# Nanobody substitutions against an Activator of Hsp90 ATPase homologue domain protein

Target sequence: MAKKFKYNWKEFTLQAAFRGTPEKLFKMWTEPKLLCKWFLTGAKVELKKGGEYVFMWVNDAMESGKVLEVRKNSLFSFTFAGGKCDVKFRKSGKDCVVTLRQYGILTDESHKVGTHMGCQLGWTFFFANLKSVLESGTDLREFNPKHLKEGTVFY

Starting nanobody (VHH, 121 residues): DVQLQESGGGSVQAGGSLTLSCTASGLGGRRYLLGWYRQAPGKERELIATISDAGNTFYKDSVQGRFIITRDNTGDNTKSTVTLQMNRLKPEDTAVYYCNTLRVRTGDETWGQGTRVTVSS

The two are predicted to dock like this:
Amino acid sequence: MAKKFKYNWKEFTLQAAFRGTPEKLFKMWTEPKLLCKWFLTGAKVELKKGGEYVFMWVNDAMESGKVLEVRKNSLFSFTFAGGKCDVKFRKSGKDCVVTLRQYGILTDESHKVGTHMGCQLGWTFFFANLKSVLESGTDLREFNPKHLKEGTVFY
Amino acid sequence: DVQLQESGGGSVQAGGSLTLSCTASGLGGRRYLLGWYRQAPGKERELIATISDAGNTFYKDSVQGRFIITRDNTGDNTKSTVTLQMNRLKPEDTAVYYCNTLRVRTGDETWGQGTRVTVSS
């Protein structure tokens, strides 16, 4: 009795709770200095609709795009990896629930593997790193250039 | 401390070219993103172009294909010069242009004093 299941390759959603307020988590996602603590090694963000952003990661990969919408402390929406990301921030007691939806993902095999699976893996790691930095002060990213050149999966 | 010395700029007719230069010193052997912003009268400052120490570049759509950012680092990474070659200039490019550094990993920024560029029709 196998169920037919149709997986949606066009989008995915990740959600986690973090110690902090929506204001704190919104800043962690929108301010260059705070982005560098857990996600990036360089960032520029013009935090307004139509603003430009530039992200740079430990491995010197760069992504640029546009800010699509900003609602202070509740929504940061931007273009990403050929599609879009919406990052929502909601108070839950002493925590902030952050929900990331990435959507508009192309569905050919290259984008299924490279974008859908690749970004979902990457965002999952960085959600864990954000929690580690906020709760323990420990940054899980790899910074050793030798390991990065060898294709370490933990950025 | 990072110090920035900007040069270039001035007035030019539409269709002309200008080169802006910015020398960043006091880098301490560390890695930086270098770039240029501009601010037109009555408008917010906007990112125009940036370049990593690995040579990766970003250009704002309105300048893509007309502006070229390059950088030249000393071998010990204590000083860098970032250059913005601006070609086929339009009146809409009239602004004060600011050199900017962002320290890799920390996100700390330093800004130049600004260099005026005027493009007349």

The target is an Activator of Hsp90 ATPase homologue 1/2-like C-terminal domain-containing protein from the Bacteroidota/Chlorobiota group, possibly a single domain of it. The site lies mostly on its strands, which carry hydrophobic V54, M56 and M62, polar T41, and charged K44, E46, E52, D60 and K66. Helical residues P32, K33 and C36 also contribute.

Numbering is sequential along each chain and follows no antibody scheme. Every structure and outcome here is a computed prediction, not a laboratory measurement. Each round is compared with the baseline, the best design so far.

## Round 1: S52G

For S52G, the predicted binding verdict is strongly unfavorable. Binder S52, in CDR2, only brushes target M56 and M62, yet the glycine variant cannot be placed reliably. Such light contact hardly explains the loss, though glycine may make the loop too flexible. The starting design remains the baseline.

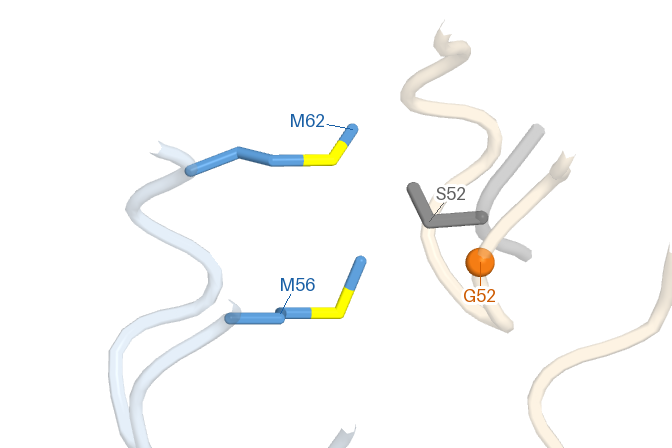
S52G beside target M56 and M62, with the old side chain in gray, the new in orange and target residues in blue. The close-ups each come from a single predicted structure, whose polar contacts are dashed; the text counts only contacts that most of the models share.

## Round 2: L102I

For the L102I variant, binding is predicted to deteriorate sharply. Binder L102, in CDR3, rests against target K44, and with isoleucine no dependable binding arrangement emerges. The two side chains are the same size, so branching next to the backbone may fit poorly here. Leucine stays.

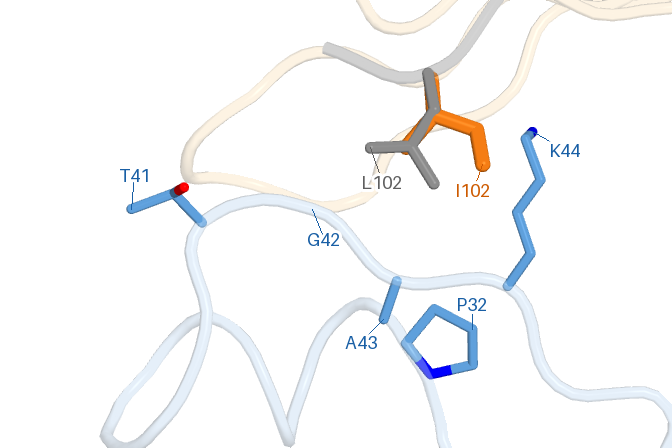
L102I laid onto the baseline pose, with target P32, T41, G42, A43 and K44.

## Round 3: R31M, S52I, R103Q and R105Q

With R31M, S52I, R103Q and R105Q, the binder is expected to bind much less tightly. In the baseline, CDR1 residue R31 forms a salt bridge with target D60. Binder R105 lies against target F143 and makes a backbone-to-backbone hydrogen bond with target T41, while binder S52 and R103 make only glancing contacts.

The variant's placement is uncertain, and it is dropped. Methionine cannot keep the salt bridge, but no single substitution can be blamed.

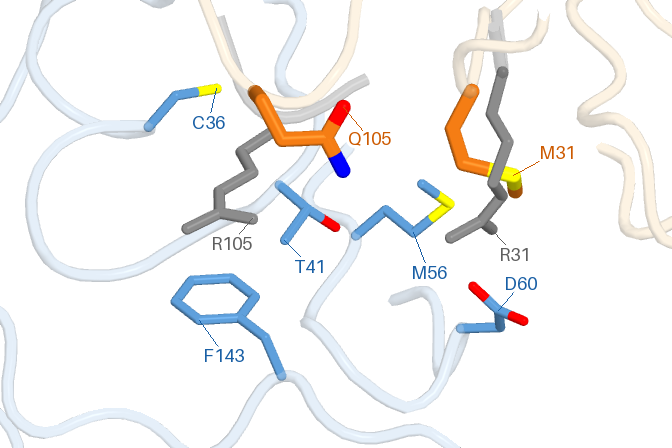
R105Q and R31M laid onto the baseline pose, with target C36, T41, M56, D60 and F143.

## Round 4: R31S and S52L

The sequence containing R31S and S52L is modelled to bind far more loosely. It removes the positive charge facing target D60 and adds bulk beside target M56 and M62. The lost salt bridge is a plausible cause, but there is no trustworthy complex to inspect and the two effects cannot be separated. Neither substitution is kept.

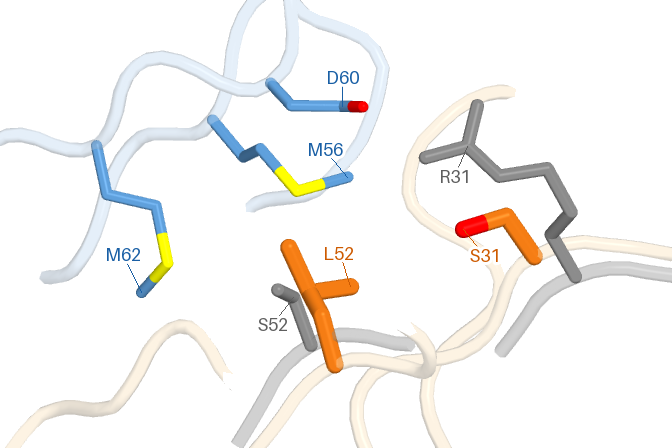
S52L and R31S laid onto the baseline pose, with target M56, D60 and M62.

## Round 5: A54Y, F58Y, R105L and G107E

Taking A54Y, F58Y, R105L and G107E together, the computed verdict is strongly unfavorable. Binder F58, in CDR2, lies across target E52, V54 and S64. Binder A54 grazes target D60, and binder G107 grazes target K33 and C36.

The variant enlarges all three and replaces the arginine against target F143. Crowding is possible, but the position of the binder is too uncertain to show it. The baseline stands.

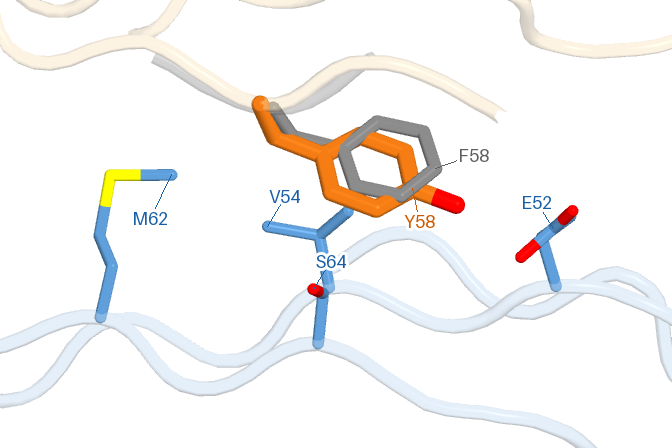
F58Y laid onto the baseline pose, with target E52, V54, M62 and S64.

## Round 6: F58S and R105A

For the variant with F58S and R105A, predicted binding deteriorates. Both shorten binder side chains that lean on the target, one over target E52, V54 and S64 and the other on target F143. No clear binding arrangement results. Lost packing at either position could be responsible, and both substitutions are discarded.

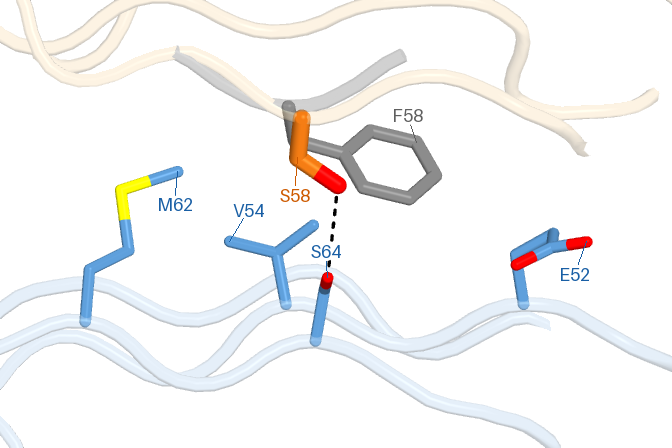
F58S with target E52, V54, M62 and S64.

## Round 7: L33V

With L33V, the binder is predicted to hold the target much less tightly. Binder L33, in CDR1, sits against target G42 and M56, whereas the variant has no reliable placement. Valine is shorter and may fail to reach the surface left open by the target's glycine. Leucine is retained.

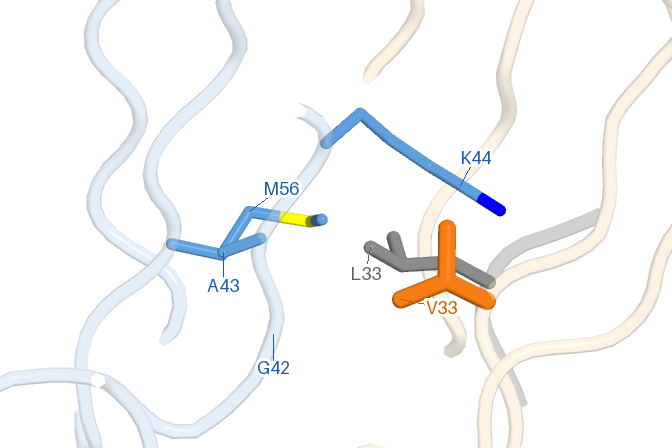
L33V with target G42, A43, K44 and M56.

## Round 8: R105G

The sequence containing R105G is computed to bind more loosely. Glycine has no side chain to lay against target F143. It could still hydrogen-bond to the backbone of target T41, but the modelled complex is too uncertain to tell. Lost packing or a more mobile CDR3 may account for the decline, and the baseline is unchanged.

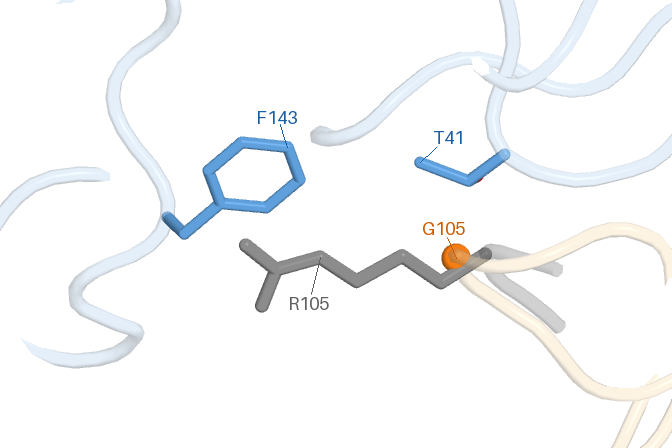
R105G with target T41 and F143.

## Round 9: S52F and A54R

For S52F with A54R, the predicted verdict is strongly favorable. Two marginal CDR2 contacts become substantial: binder F52 packs against target V54, M56 and M62, and binder R54 forms a salt bridge with target D60. A ring suits the hydrophobic patch and arginine suits the acid, so either or both may drive the gain.

Elsewhere, binder K60 gains a salt bridge with target E46, and binder D61 a backbone hydrogen bond with target E52. The binder E44 bridge to target K48 and the binder T50 contact with target V54 are lost. One like-charge pairing disappears (binder D53, target D60) and another appears (E46 of each chain). This variant becomes the baseline.

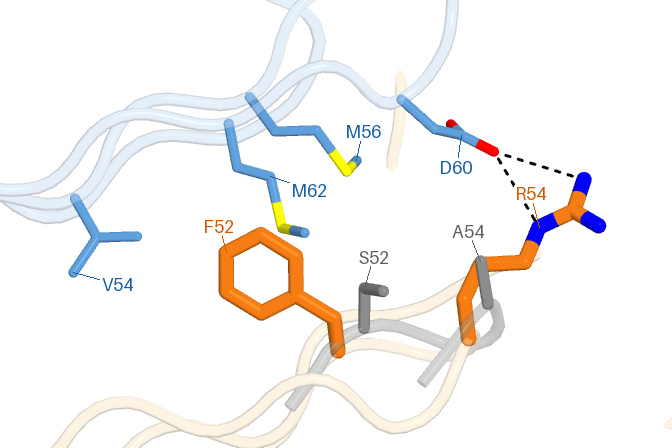
S52F and A54R with target V54, M56, D60 and M62.

## Round 10: G107A

For the G107A variant, binding is predicted to improve. Binder G107 only skims target K33 and C36, whereas alanine settles against target P32 and K33. Its methyl group probably fills a small gap by the helix and may steady CDR3.

Binder T50 now contacts target K44, while binder E109 loses its salt bridge to that lysine. The E46 pairing and the new hydrogen bond from binder D61 also go. G107A is carried forward.

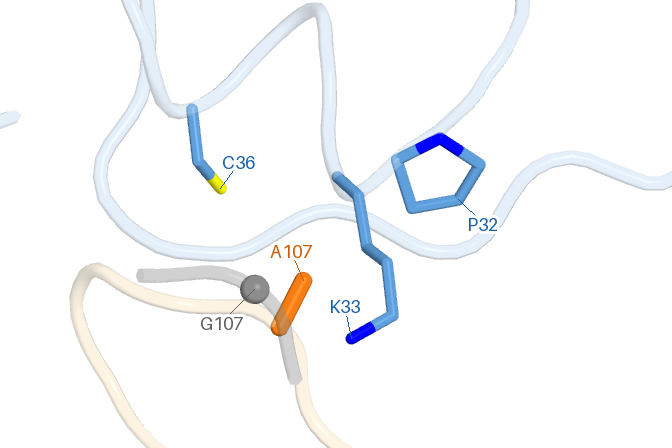
G107A with target P32, K33 and C36.

## Round 11: L33V, R105S, T106I and A107G

With L33V, R105S, T106I and A107G, the binder is expected to bind much less tightly. The set trims binder L33, R105 and A107, which lean respectively on target M56, F143 and the P32/K33 pair. It also alters binder T106, in faint contact with target K33.

No credible complex emerges. L33V alone is damaging in round 7 and A107G undoes round 10, so several losses may add up. The set is rejected.

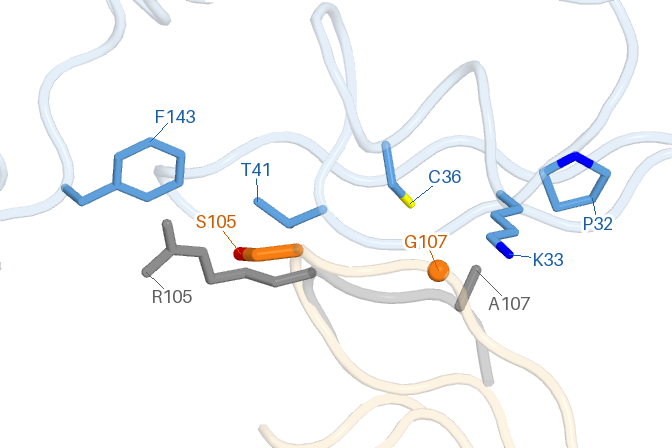
R105S and A107G with target P32, K33, C36, T41 and F143.

## Round 12: F58N

The sequence containing F58N is modelled to bind more loosely. Binder N58 still contacts target V54 and makes a hydrogen bond to target S64, but the packing against target E52 is gone. That bond apparently does not replace the broad surface of the ring. Phenylalanine stays.

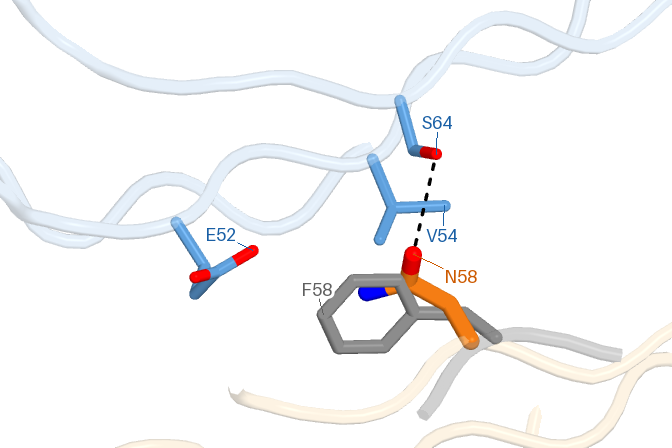
F58N with target E52, V54 and S64.

## Round 13: R54D

For R54D, the computed binding verdict is strongly unfavorable. The salt bridge from binder R54 to target D60 is lost, and the aspartate finds no consistent partner. Repulsion between the acids probably adds to the cost. Arginine is kept.

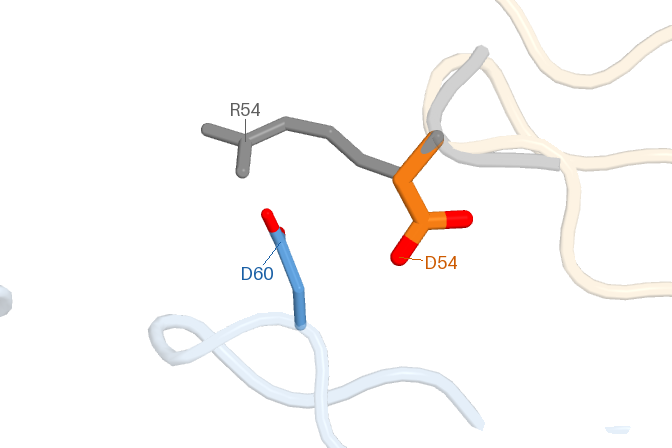
R54D with target D60.

## Round 14: F52L and V104A

For the variant with F52L and V104A, predicted binding weakens. Binder L52 contacts target M56 and M62, as F52 does in the baseline. Binder V104 packs against target T41 and M56, but alanine hardly reaches T41. Binder R105 gains a further backbone hydrogen bond to that threonine.

The contacts point toward V104A, although it is not tested alone. Neither substitution is adopted.

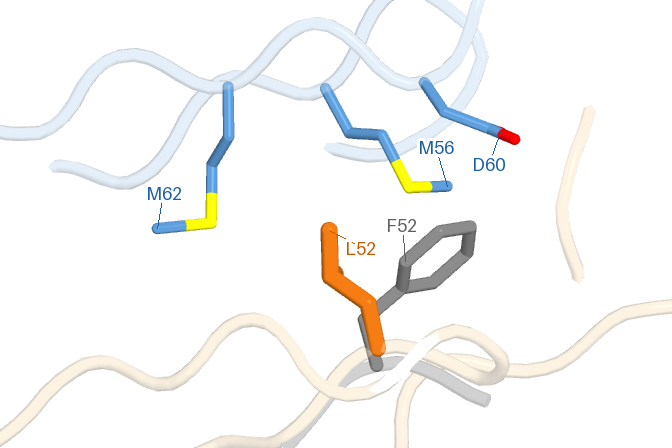
F52L with target M56, D60 and M62.

## Round 15: R30G, F52S, L102E and R105G

With R30G, F52S, L102E and R105G, the binder is predicted to bind more tightly. Where binder L102 simply rests on target K44, E102 forms a salt bridge with it and a hydrogen bond to the backbone of target A43. Binder G105 keeps the backbone bond to target T41 but gives up target F143.

Binder S52 returns to light contact with target M56 and M62, and binder position 30 has no lasting contact before or after. Binder L33 regains target G42, and binder N56 regains a hydrogen bond to the backbone of target D60.

The glutamate's polar contacts may outweigh the lost packing, but the gain belongs to the four substitutions together. All enter the baseline.

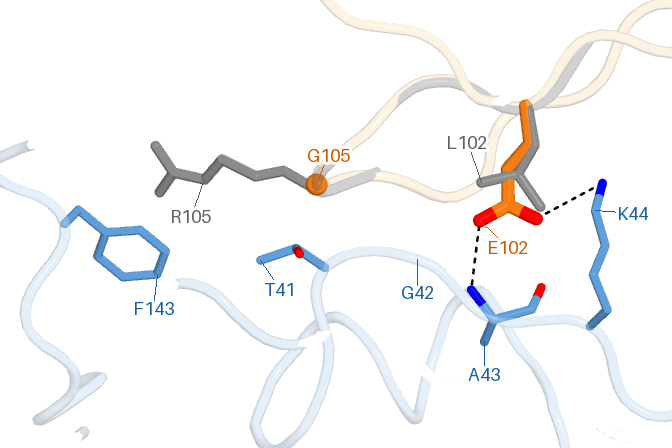
L102E and R105G with target T41, G42, A43, K44 and F143.

## The resulting design: R30G, A54R, L102E, R105G and G107A

The best design overall comes from round 15: DVQLQESGGGSVQAGGSLTLSCTASGLGGGRYLLGWYRQAPGKERELIATISDRGNTFYKDSVQGRFIITRDNTGDNTKSTVTLQMNRLKPEDTAVYYCNTERVGTADETWGQGTRVTVSS

Its predicted binding is far better than that of the starting nanobody, and its interface is modelled with confidence.

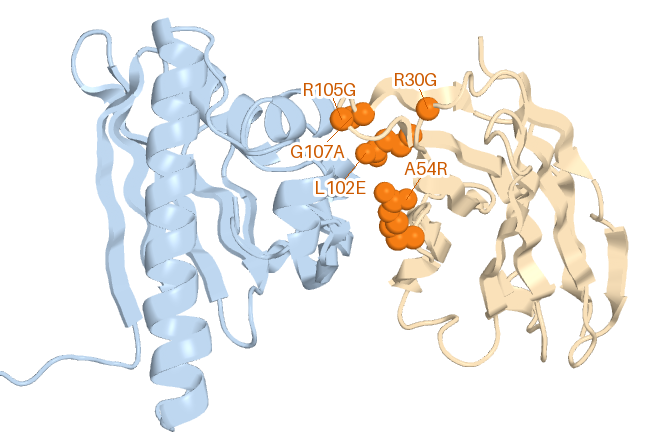
The whole final complex, with the target in pale blue, the binder in pale orange and side chains that differ from the start as orange spheres.

## What this target wants from a binder

The predictions favor matched charges. Binder R31 and R54 pair with target D60, and binder E102 pairs with target K44, supported by a hydrogen bond from binder N100. Binder D108 bridges to target K33, while framework residues E44, K60 and D61 meet target K48, E52 and K66 respectively.

They also favor closely fitted hydrophobic side chains on the binder: leucine at 33 over target G42 and M56, phenylalanine at 58 over target V54, alanine at 107 against the helix, and probably valine at 104. Binder position 105 supplies a backbone bond to target T41. Glycine there is unfavorable alone but accommodated in the final combination. Binder position 52 can be serine or phenylalanine, depending on the accompanying substitutions.

The predictions argue against giving the binder an aspartate at 54, glycine at 52, valine at 33, isoleucine at 102 or a small polar residue at 58. Even swaps between similar hydrophobic side chains can be costly on this surface.